A leucine on the first helix of this putative acyl carrier protein from Actinomycetes sits in the middle of the binding site, flanked by small alanines, with acidic residues toward the start of the helix and a loop close by. The binder is a nanobody, numbered straight along its chain rather than by an antibody scheme. Every structure and binding effect described here is computed, and none is measured.

The target sequence is: MEDRIIAIVLAHTSLGAAGTVLGNDTDLWAAGMSSVHSVNVMMAVEDEFDIEFPEELLTRATFTSVASIAAAVRSQSADVAMASA

The starting nanobody is: QVQLVESGGGLVQAGGSLRLSCAASGNIDGLYVTGWYRQTPGSQRELVATIITGGTNYAGNTNYVDSVKGRFTISGDNAKNTVYLQMSSLKPEDTAVYYCNLILIDSSTYTYEGYWGQGTQVTVSS

Structure prediction before any mutation:
């Protein structure tokens, strides 16, 4: 999961080509991700994992790191939609 | 360990078309992001288009700078480890050296390594 999120961030930002080192916990905003980049990342993540983020997850905090994006994706997948059980 | 060979640049009239190719060789396992960048003298390299390659689903896997949307198309051939940039409706402002970039992602460490080609000149005359 996280490796695909890293690929999406690299494809929709210039961070990798600029030589920025991205780990799971790297602050993407501090590393230079713009608001326009984050919208593209959000849409690509939704397409990749076949989900739709609810409005409460469309926040700066959700897109702060690869780890926080991954947690949001897990909260919306069928595997973690287990609150009904 | 990854070598990139770019081809397809040249001189073209405004409104014309070119197809750039970026062939990758070496050890390319797993996910990678391939992109085209362009640079004019005195400026930094500008992102043109990217594609996530090494997977089977290309939907949502491409990105373009606004100035080329609808004119340029990035695509991949996983069997050949090659990424293409189809450029159409070319304008003099598209004149630049075009560089291929490949970023290989290590899924075990969540790290990546980037590689650059030597560049290919695209010149669009009015």
């Amino acid at each position: 999961m996280e490796d695909r999120i890293i690929a999406i961030v690299l494809a929709h930002t210039s961070l990798g080509a600029a030589g920025t080192v991205l780990g799971n916990d790297t602050d993407l905003w501090a590393a230079g991700m713009s608001s326009v980049h984050s919208v593209n990342v959000m849409m690509a993540v939704e397409d990749e994992f076949d989900i739709e983020f609810p409005e409460e997850l469309l926040t700066r905090a959700t897109f702060t790191s690869v780890a926080s994006i991954a947690a949001a994706v897990r909260s919306q997948s069928a595997d973690v939609a287990m609150a009904s059980a | 360990q990854v070598q990139l060979v770019e081809s397809g640049g040249g001189l073209v009239q405004a409104g014309g078309s070119l197809r750039l190719s970026c062939a990758a060789s070496g050890n390319i396992d797993g996910l990678y992001v391939t992109g085209w960048y362009r640079q004019t003298p005195g400026s930094q390299r500008e992102l043109v288009a990217t594609i996530i390659t090494g997977g089977t689903n290309y939907a949502g896997n491409t990105n373009y700078v606004d100035s080329v949307k609808g004119r340029f198309t990035i695509s991949g051939d996983n069997a050949k480890n090659t990424v293409y940039l189809q450029m159409s409706s070319l304008k003099p402002e598209d004149t630049a050296v075009y560089y291929c970039n490949l970023i290989l992602i290590d899924s075990s460490t969540y790290t990546y390594e980037g590689y650059w080609g030597q560049g290919t000149q695209v010149t669009v005359s009015s």

In the starting model, that leucine, Leu10, touches the binder's Val33, Ile103, Ile105 and Tyr112. The binder's Thr50 and Asn63 hydrogen bond to the backbone of target Ala11, while its framework residues Tyr37 and Trp116 meet target Ala17. Each variant is compared with the parent sequence, the best design up to that point.

The first substitution, Y110L in CDR3, gives a predicted gain. Tyr110 lies against the target's Glu2 and Asp3, and leucine keeps both while also reaching Ile6. The binder's Tyr112 picks up Ile6 too, and lets go of Gly16. A compact aliphatic side chain probably fits this nonpolar patch better than the ring does. This variant becomes the parent sequence.

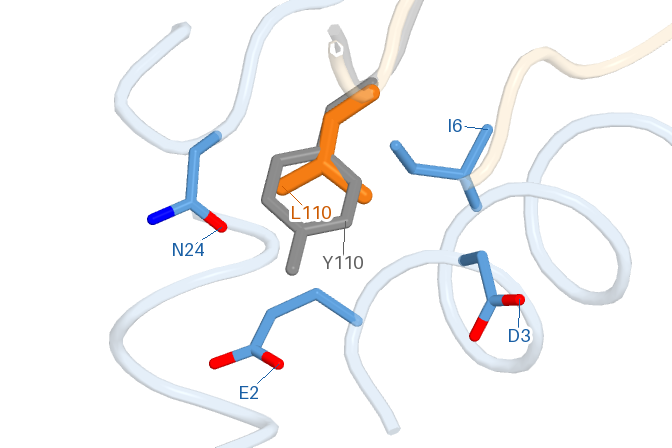
Y110L beside target Glu2, Asp3, Ile6 and Asn24, with the old side chain gray, the new one orange and target residues blue. Each close-up shows one of several predicted models, with close polar atoms joined by dashes; the discussion ignores those that don't recur across predictions.

Combining T50H in CDR2 with I105D and L110H in CDR3 brings a large predicted loss. In the parent, Thr50 bonds to the backbone of target Ala11, Ile105 covers Ala7 and Leu10, and Leu110 reaches Ile6. The variant cannot be placed reliably on the target. A carboxylate against nonpolar side chains is a plausible cause, but the three effects cannot be separated.

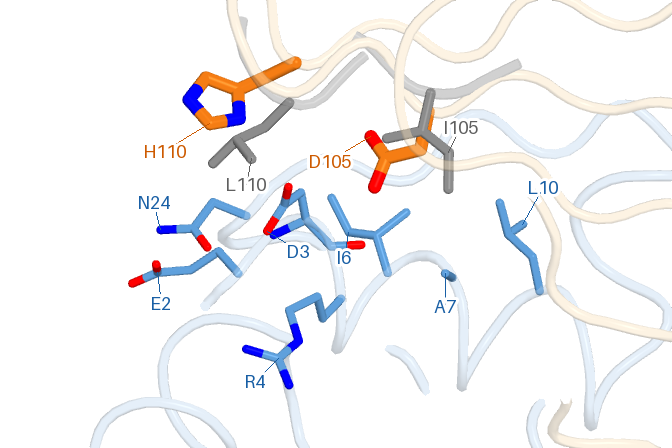
L110H and I105D laid onto the parent's pose, near target Asp3, Ile6, Ala7 and Leu10.

With L110R alone, computed binding goes down sharply. Arginine might seem a natural partner for the target's Glu2 and Asp3, yet it only grazes Glu2 and Asn24. Leucine's contact with Ile6 disappears, as do the binder's Ser107 hydrogen bond to Asp3 and its Tyr112 contact with Ile6. Nonpolar fit seems to matter more here than opposite charge.

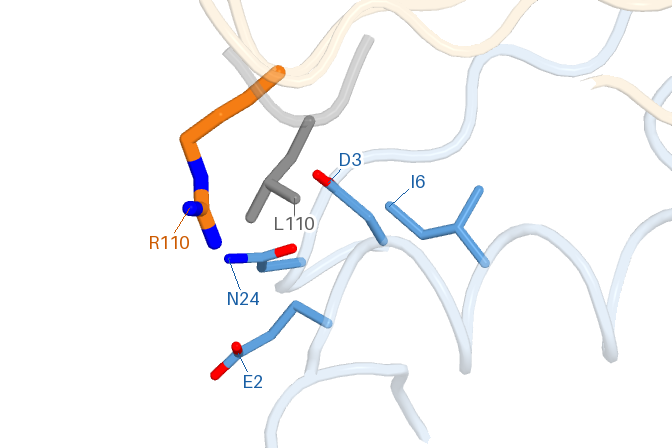
L110R with target Glu2, Asp3, Ile6 and Asn24.

Y112F, in CDR3, is predicted to be harmless, though no improvement. Tyr112 rests against the target's Ile6, Leu10 and Leu22 and hydrogen bonds to the backbone of Thr20 and Leu22. Phenylalanine gives up those bonds and trades Ile6 for Gly16, but holds both leucines. This suggests that the ring matters more than the hydroxyl. The parent keeps its tyrosine.

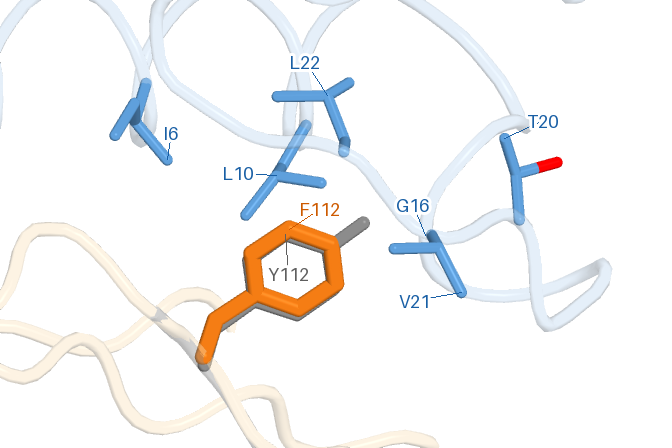
Y112F among target Ile6, Leu10, Gly16, Thr20 and Leu22.

A variant carrying A59Y in CDR2 and I105T and S107A in CDR3 ranks far worse. Ala59 has no consistent partner in the parent, whereas Ile105 covers target Ala7 and Leu10, and Ser107 bonds to Asp3. The variant has no dependable binding geometry. Threonine offers less nonpolar surface and alanine lacks a hydroxyl, but either, or the added tyrosine, could be responsible.

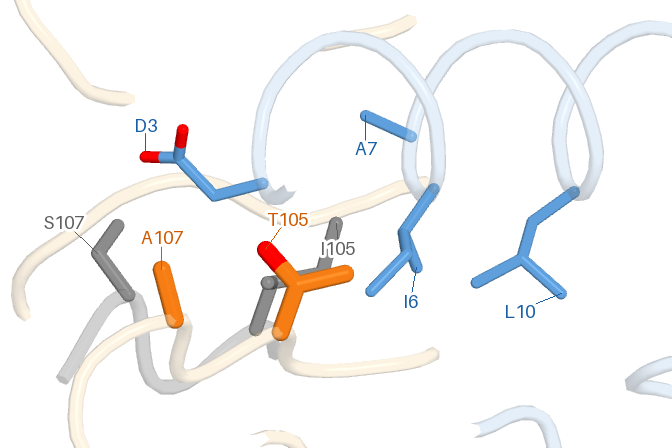
I105T and S107A near target Asp3, Ile6, Ala7 and Leu10.

Predicted affinity is much lower with Y112D. The ring that lies against the target's Ile6, Leu10 and Leu22 gives way to a short, charged side chain, and no convincing complex emerges. Since phenylalanine is tolerated, the likely trouble is losing the ring and putting a carboxylate among hydrophobic residues.

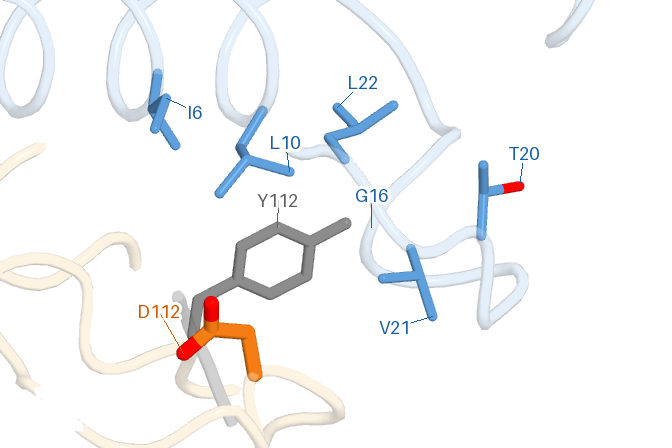
Y112D laid onto the parent's pose, among target Ile6, Leu10, Thr20 and Leu22.

A59H leaves computed binding about level. Where alanine makes no lasting contact, histidine brushes the target's Glu48, and the binder's Asn61 gains a hydrogen bond to target His12. These additions bring no clear benefit, perhaps because position 59 is at the rim of the interface. The substitution is not kept.

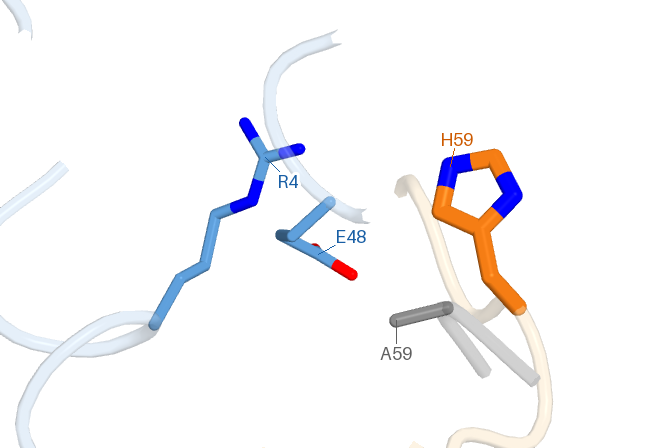
A59H near target Arg4 and Glu48.

I103P, in CDR3, is predicted to be very harmful. Ile103 spans the target's Leu10 and Gly16, and with proline the docking becomes uncertain. Proline has less reach, lacks an amide hydrogen and restricts the backbone, so it may both uncover Leu10 and distort the base of the loop.

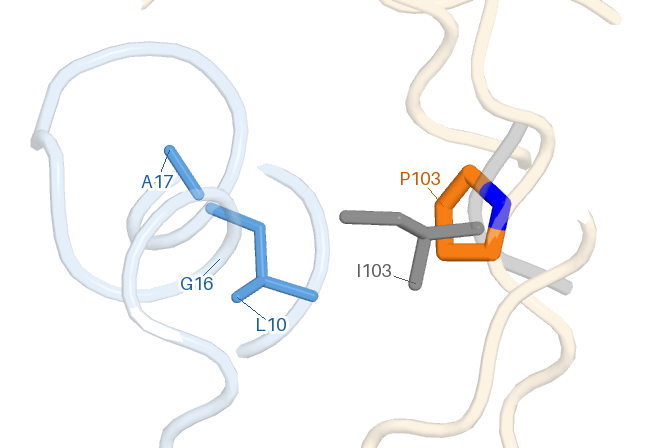
I103P with target Leu10, Gly16 and Ala17.

Making I52V and N57I in CDR2 together with L110R produces a large predicted loss. The parent's Ile52 sits against target Ala7, Ile8 and Ala11, Asn57 just reaches Glu48, and Leu110 meets Glu2, Asp3 and Ile6. No trustworthy arrangement is found for the variant. L110R already ranks far worse alone, so this says little about the other two substitutions.

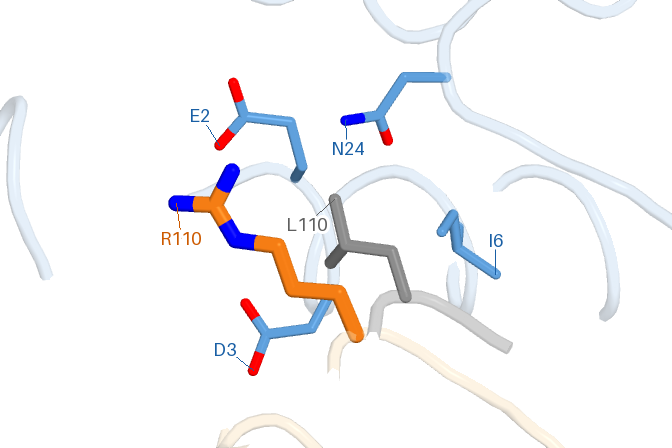
L110R, one of this variant's substitutions, beside target Glu2, Asp3, Ile6 and Asn24.

For I52A by itself, computed binding falls steeply. A methyl group replaces the branched side chain that covers the target's Ala7, Ile8 and Ala11, and the model no longer settles on a clear complex. Because the target's alanines are so small, the binder probably has to supply the bulk that fills this space.

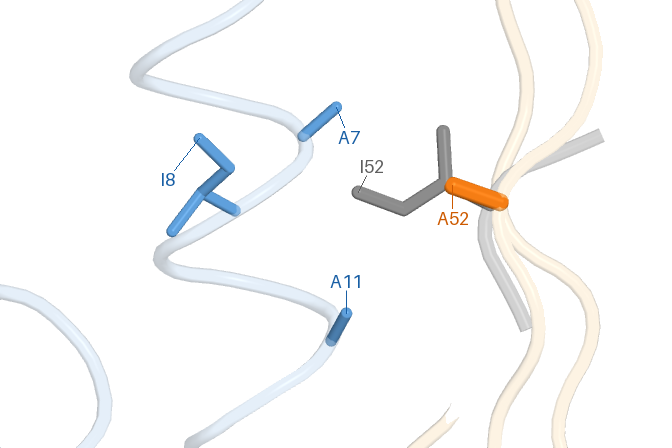
I52A laid onto the parent's pose, facing target Ala7, Ile8 and Ala11.

The combination of L31I in CDR1, T50L and Y112D ranks much worse. In the parent, Leu31 lies along target Asp3, Arg4 and Ala7, Thr50 bonds to the Ala11 backbone, and Tyr112 meets the helix and loop. The variant's position on the target is unresolved. Leucine cannot replace a threonine hydroxyl, but Y112D could account for the whole result.

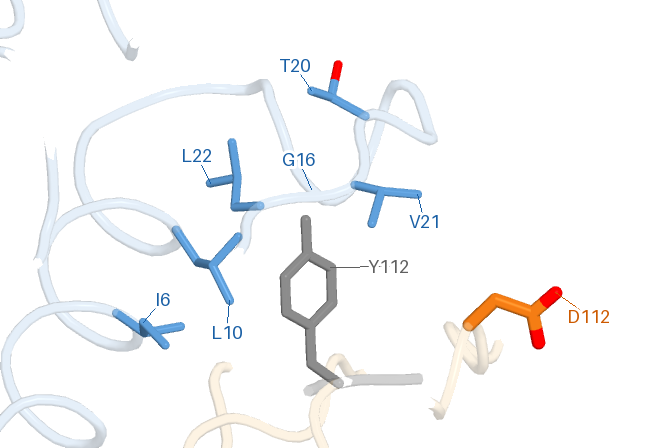
Y112D from this combination laid onto the parent's pose, near target Ile6, Leu10 and Leu22.

S107P is predicted to be strongly harmful. Ser107 touches and hydrogen bonds to the target's Asp3, while the proline variant has no reliable placement. Proline can donate a hydrogen bond from neither side chain nor backbone, and it may also bend the stretch of CDR3 between Ile105 and Leu110.

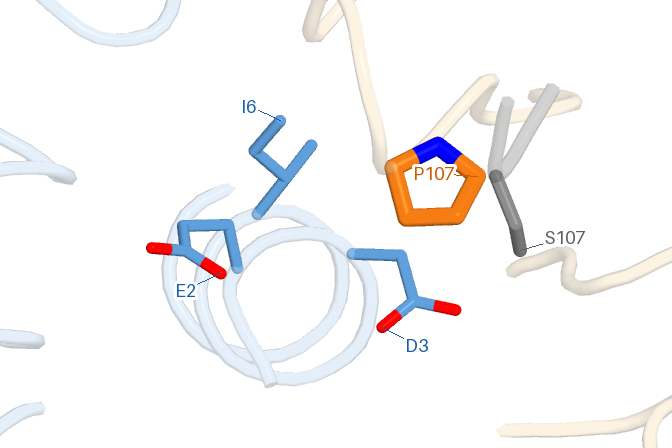
S107P laid onto the parent's pose, by target Glu2, Asp3 and Ile6.

With I52S, predicted affinity is far lower. Serine is short and polar where isoleucine covers the target's Ala7, Ile8 and Ala11, and again no credible complex forms in the model. Together with the alanine result, this points to a need for nonpolar volume that a hydroxyl cannot meet.

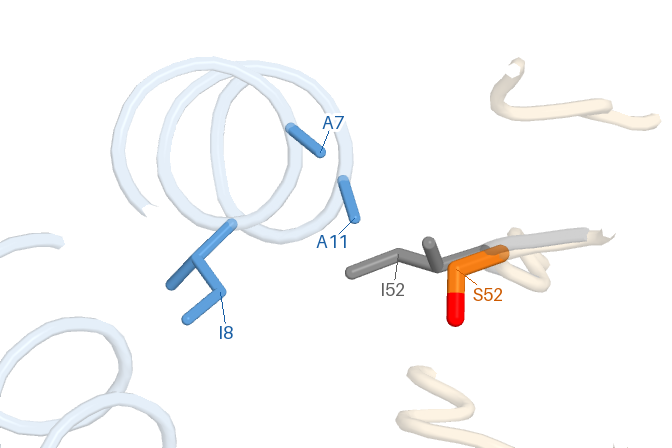
I52S laid onto the parent's pose, opposite target Ala7, Ile8 and Ala11.

Y112H ranks better. Histidine keeps the target's Leu10 and Leu22 and the hydrogen bond to the Leu22 backbone, and adds contact with Val21, while giving up Ile6 and the bond to Thr20. A smaller ring with polar atoms may sit comfortably against this loop, though the contacts alone do not explain the gain. This becomes the parent sequence.

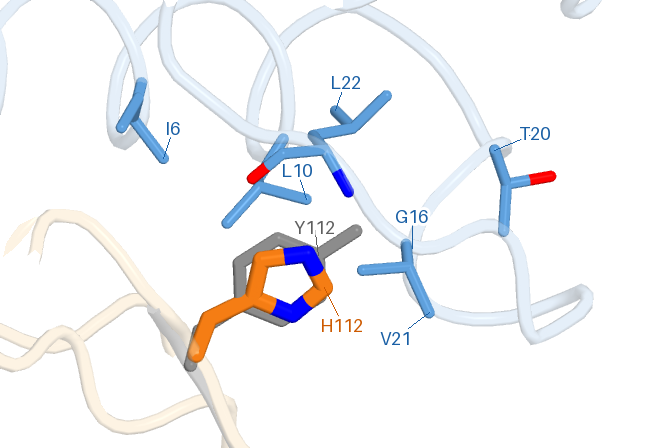
Y112H among target Ile6, Leu10, Thr20, Val21 and Leu22.

Three CDR3 substitutions together, I103F, H112Y and G114L, give a predicted gain. Phe103 retains isoleucine's contacts with target Leu10 and Gly16 and extends to Ala17. The restored Tyr112 regains Ile6 and the Thr20 backbone bond but leaves Val21. Leu114 lightly touches Gly16, where glycine had no steady partner, and the binder's Ile105 loses contact with Ile6. More nonpolar cover around Gly16 and Ala17 may be the benefit, but no substitution can be credited alone. All three pass into the parent sequence.

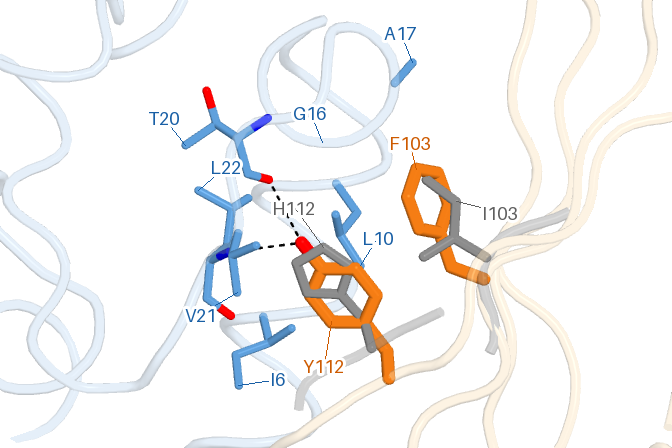
H112Y and I103F with target Ile6, Leu10, Gly16, Ala17, Thr20 and Leu22.

Computed binding goes down a long way with F103L, S107A and L110T. Leu103 keeps target Leu10 and Gly16 but loses Ala17. Ala107 still touches Asp3 without the hydrogen bond, and Thr110 loses Asp3 while keeping Glu2, Ile6 and Asn24. Elsewhere, the binder's Val33 gains Leu10, Tyr112 gains Gly16 and Leu114 gains Ala17. These apparently do not compensate for the weaker hold on Asp3 and the missing ring, though the blame cannot be divided.

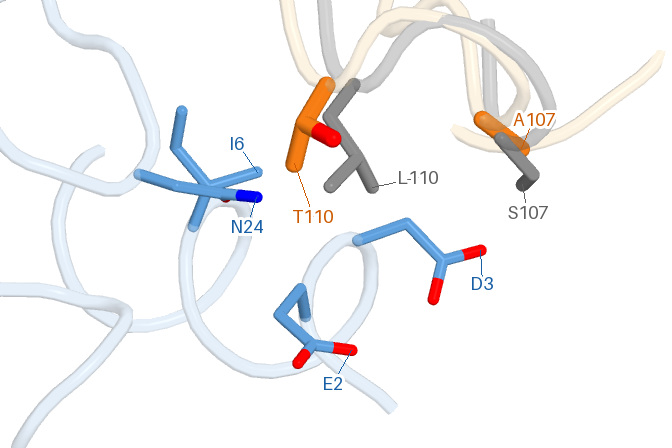
L110T and S107A beside target Glu2, Asp3, Ile6 and Asn24.

The best design overall carries I103F, Y110L and G114L, with tyrosine back at position 112. It ranks far better than the start, and its interface is predicted with confidence. In this model the binder's unchanged Tyr58 also hydrogen bonds to target Arg4 and lies against Glu48.

Its sequence is: QVQLVESGGGLVQAGGSLRLSCAASGNIDGLYVTGWYRQTPGSQRELVATIITGGTNYAGNTNYVDSVKGRFTISGDNAKNTVYLQMSSLKPEDTAVYYCNLFLIDSSTLTYELYWGQGTQVTVSS

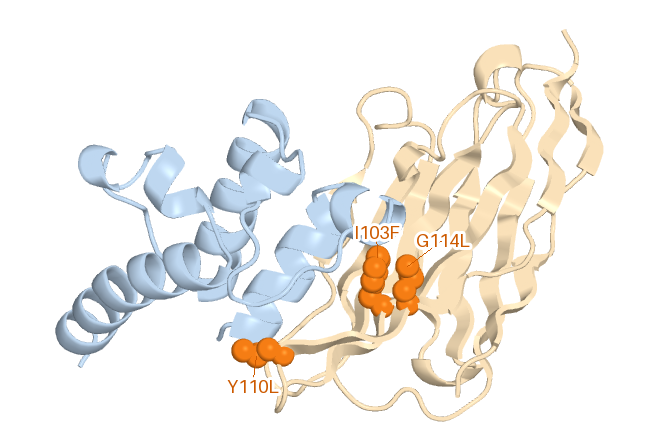
The whole final complex, with the target pale blue, the binder pale orange and side chains that differ from the start as orange spheres.

For this target, the predictions favor nonpolar cover along the first helix, edged with hydrogen bonds. Binder position 52 wants a bulky aliphatic side chain over Ala7, Ile8 and Ala11, and position 110 does best with leucine reaching Ile6. Position 112 wants a ring against Leu10 and Leu22, whether tyrosine, phenylalanine or histidine. Phe103 and Leu114 are favored together near Gly16 and Ala17. Ser107 at Asp3 is worth keeping, as are Ile105 over Leu10 and Thr50 at the Ala11 backbone, though those two are changed only in combinations. The predictions argue against small residues at 52, proline at 103 or 107, aspartate at 112, and arginine at 110, however inviting the nearby acidic residues look.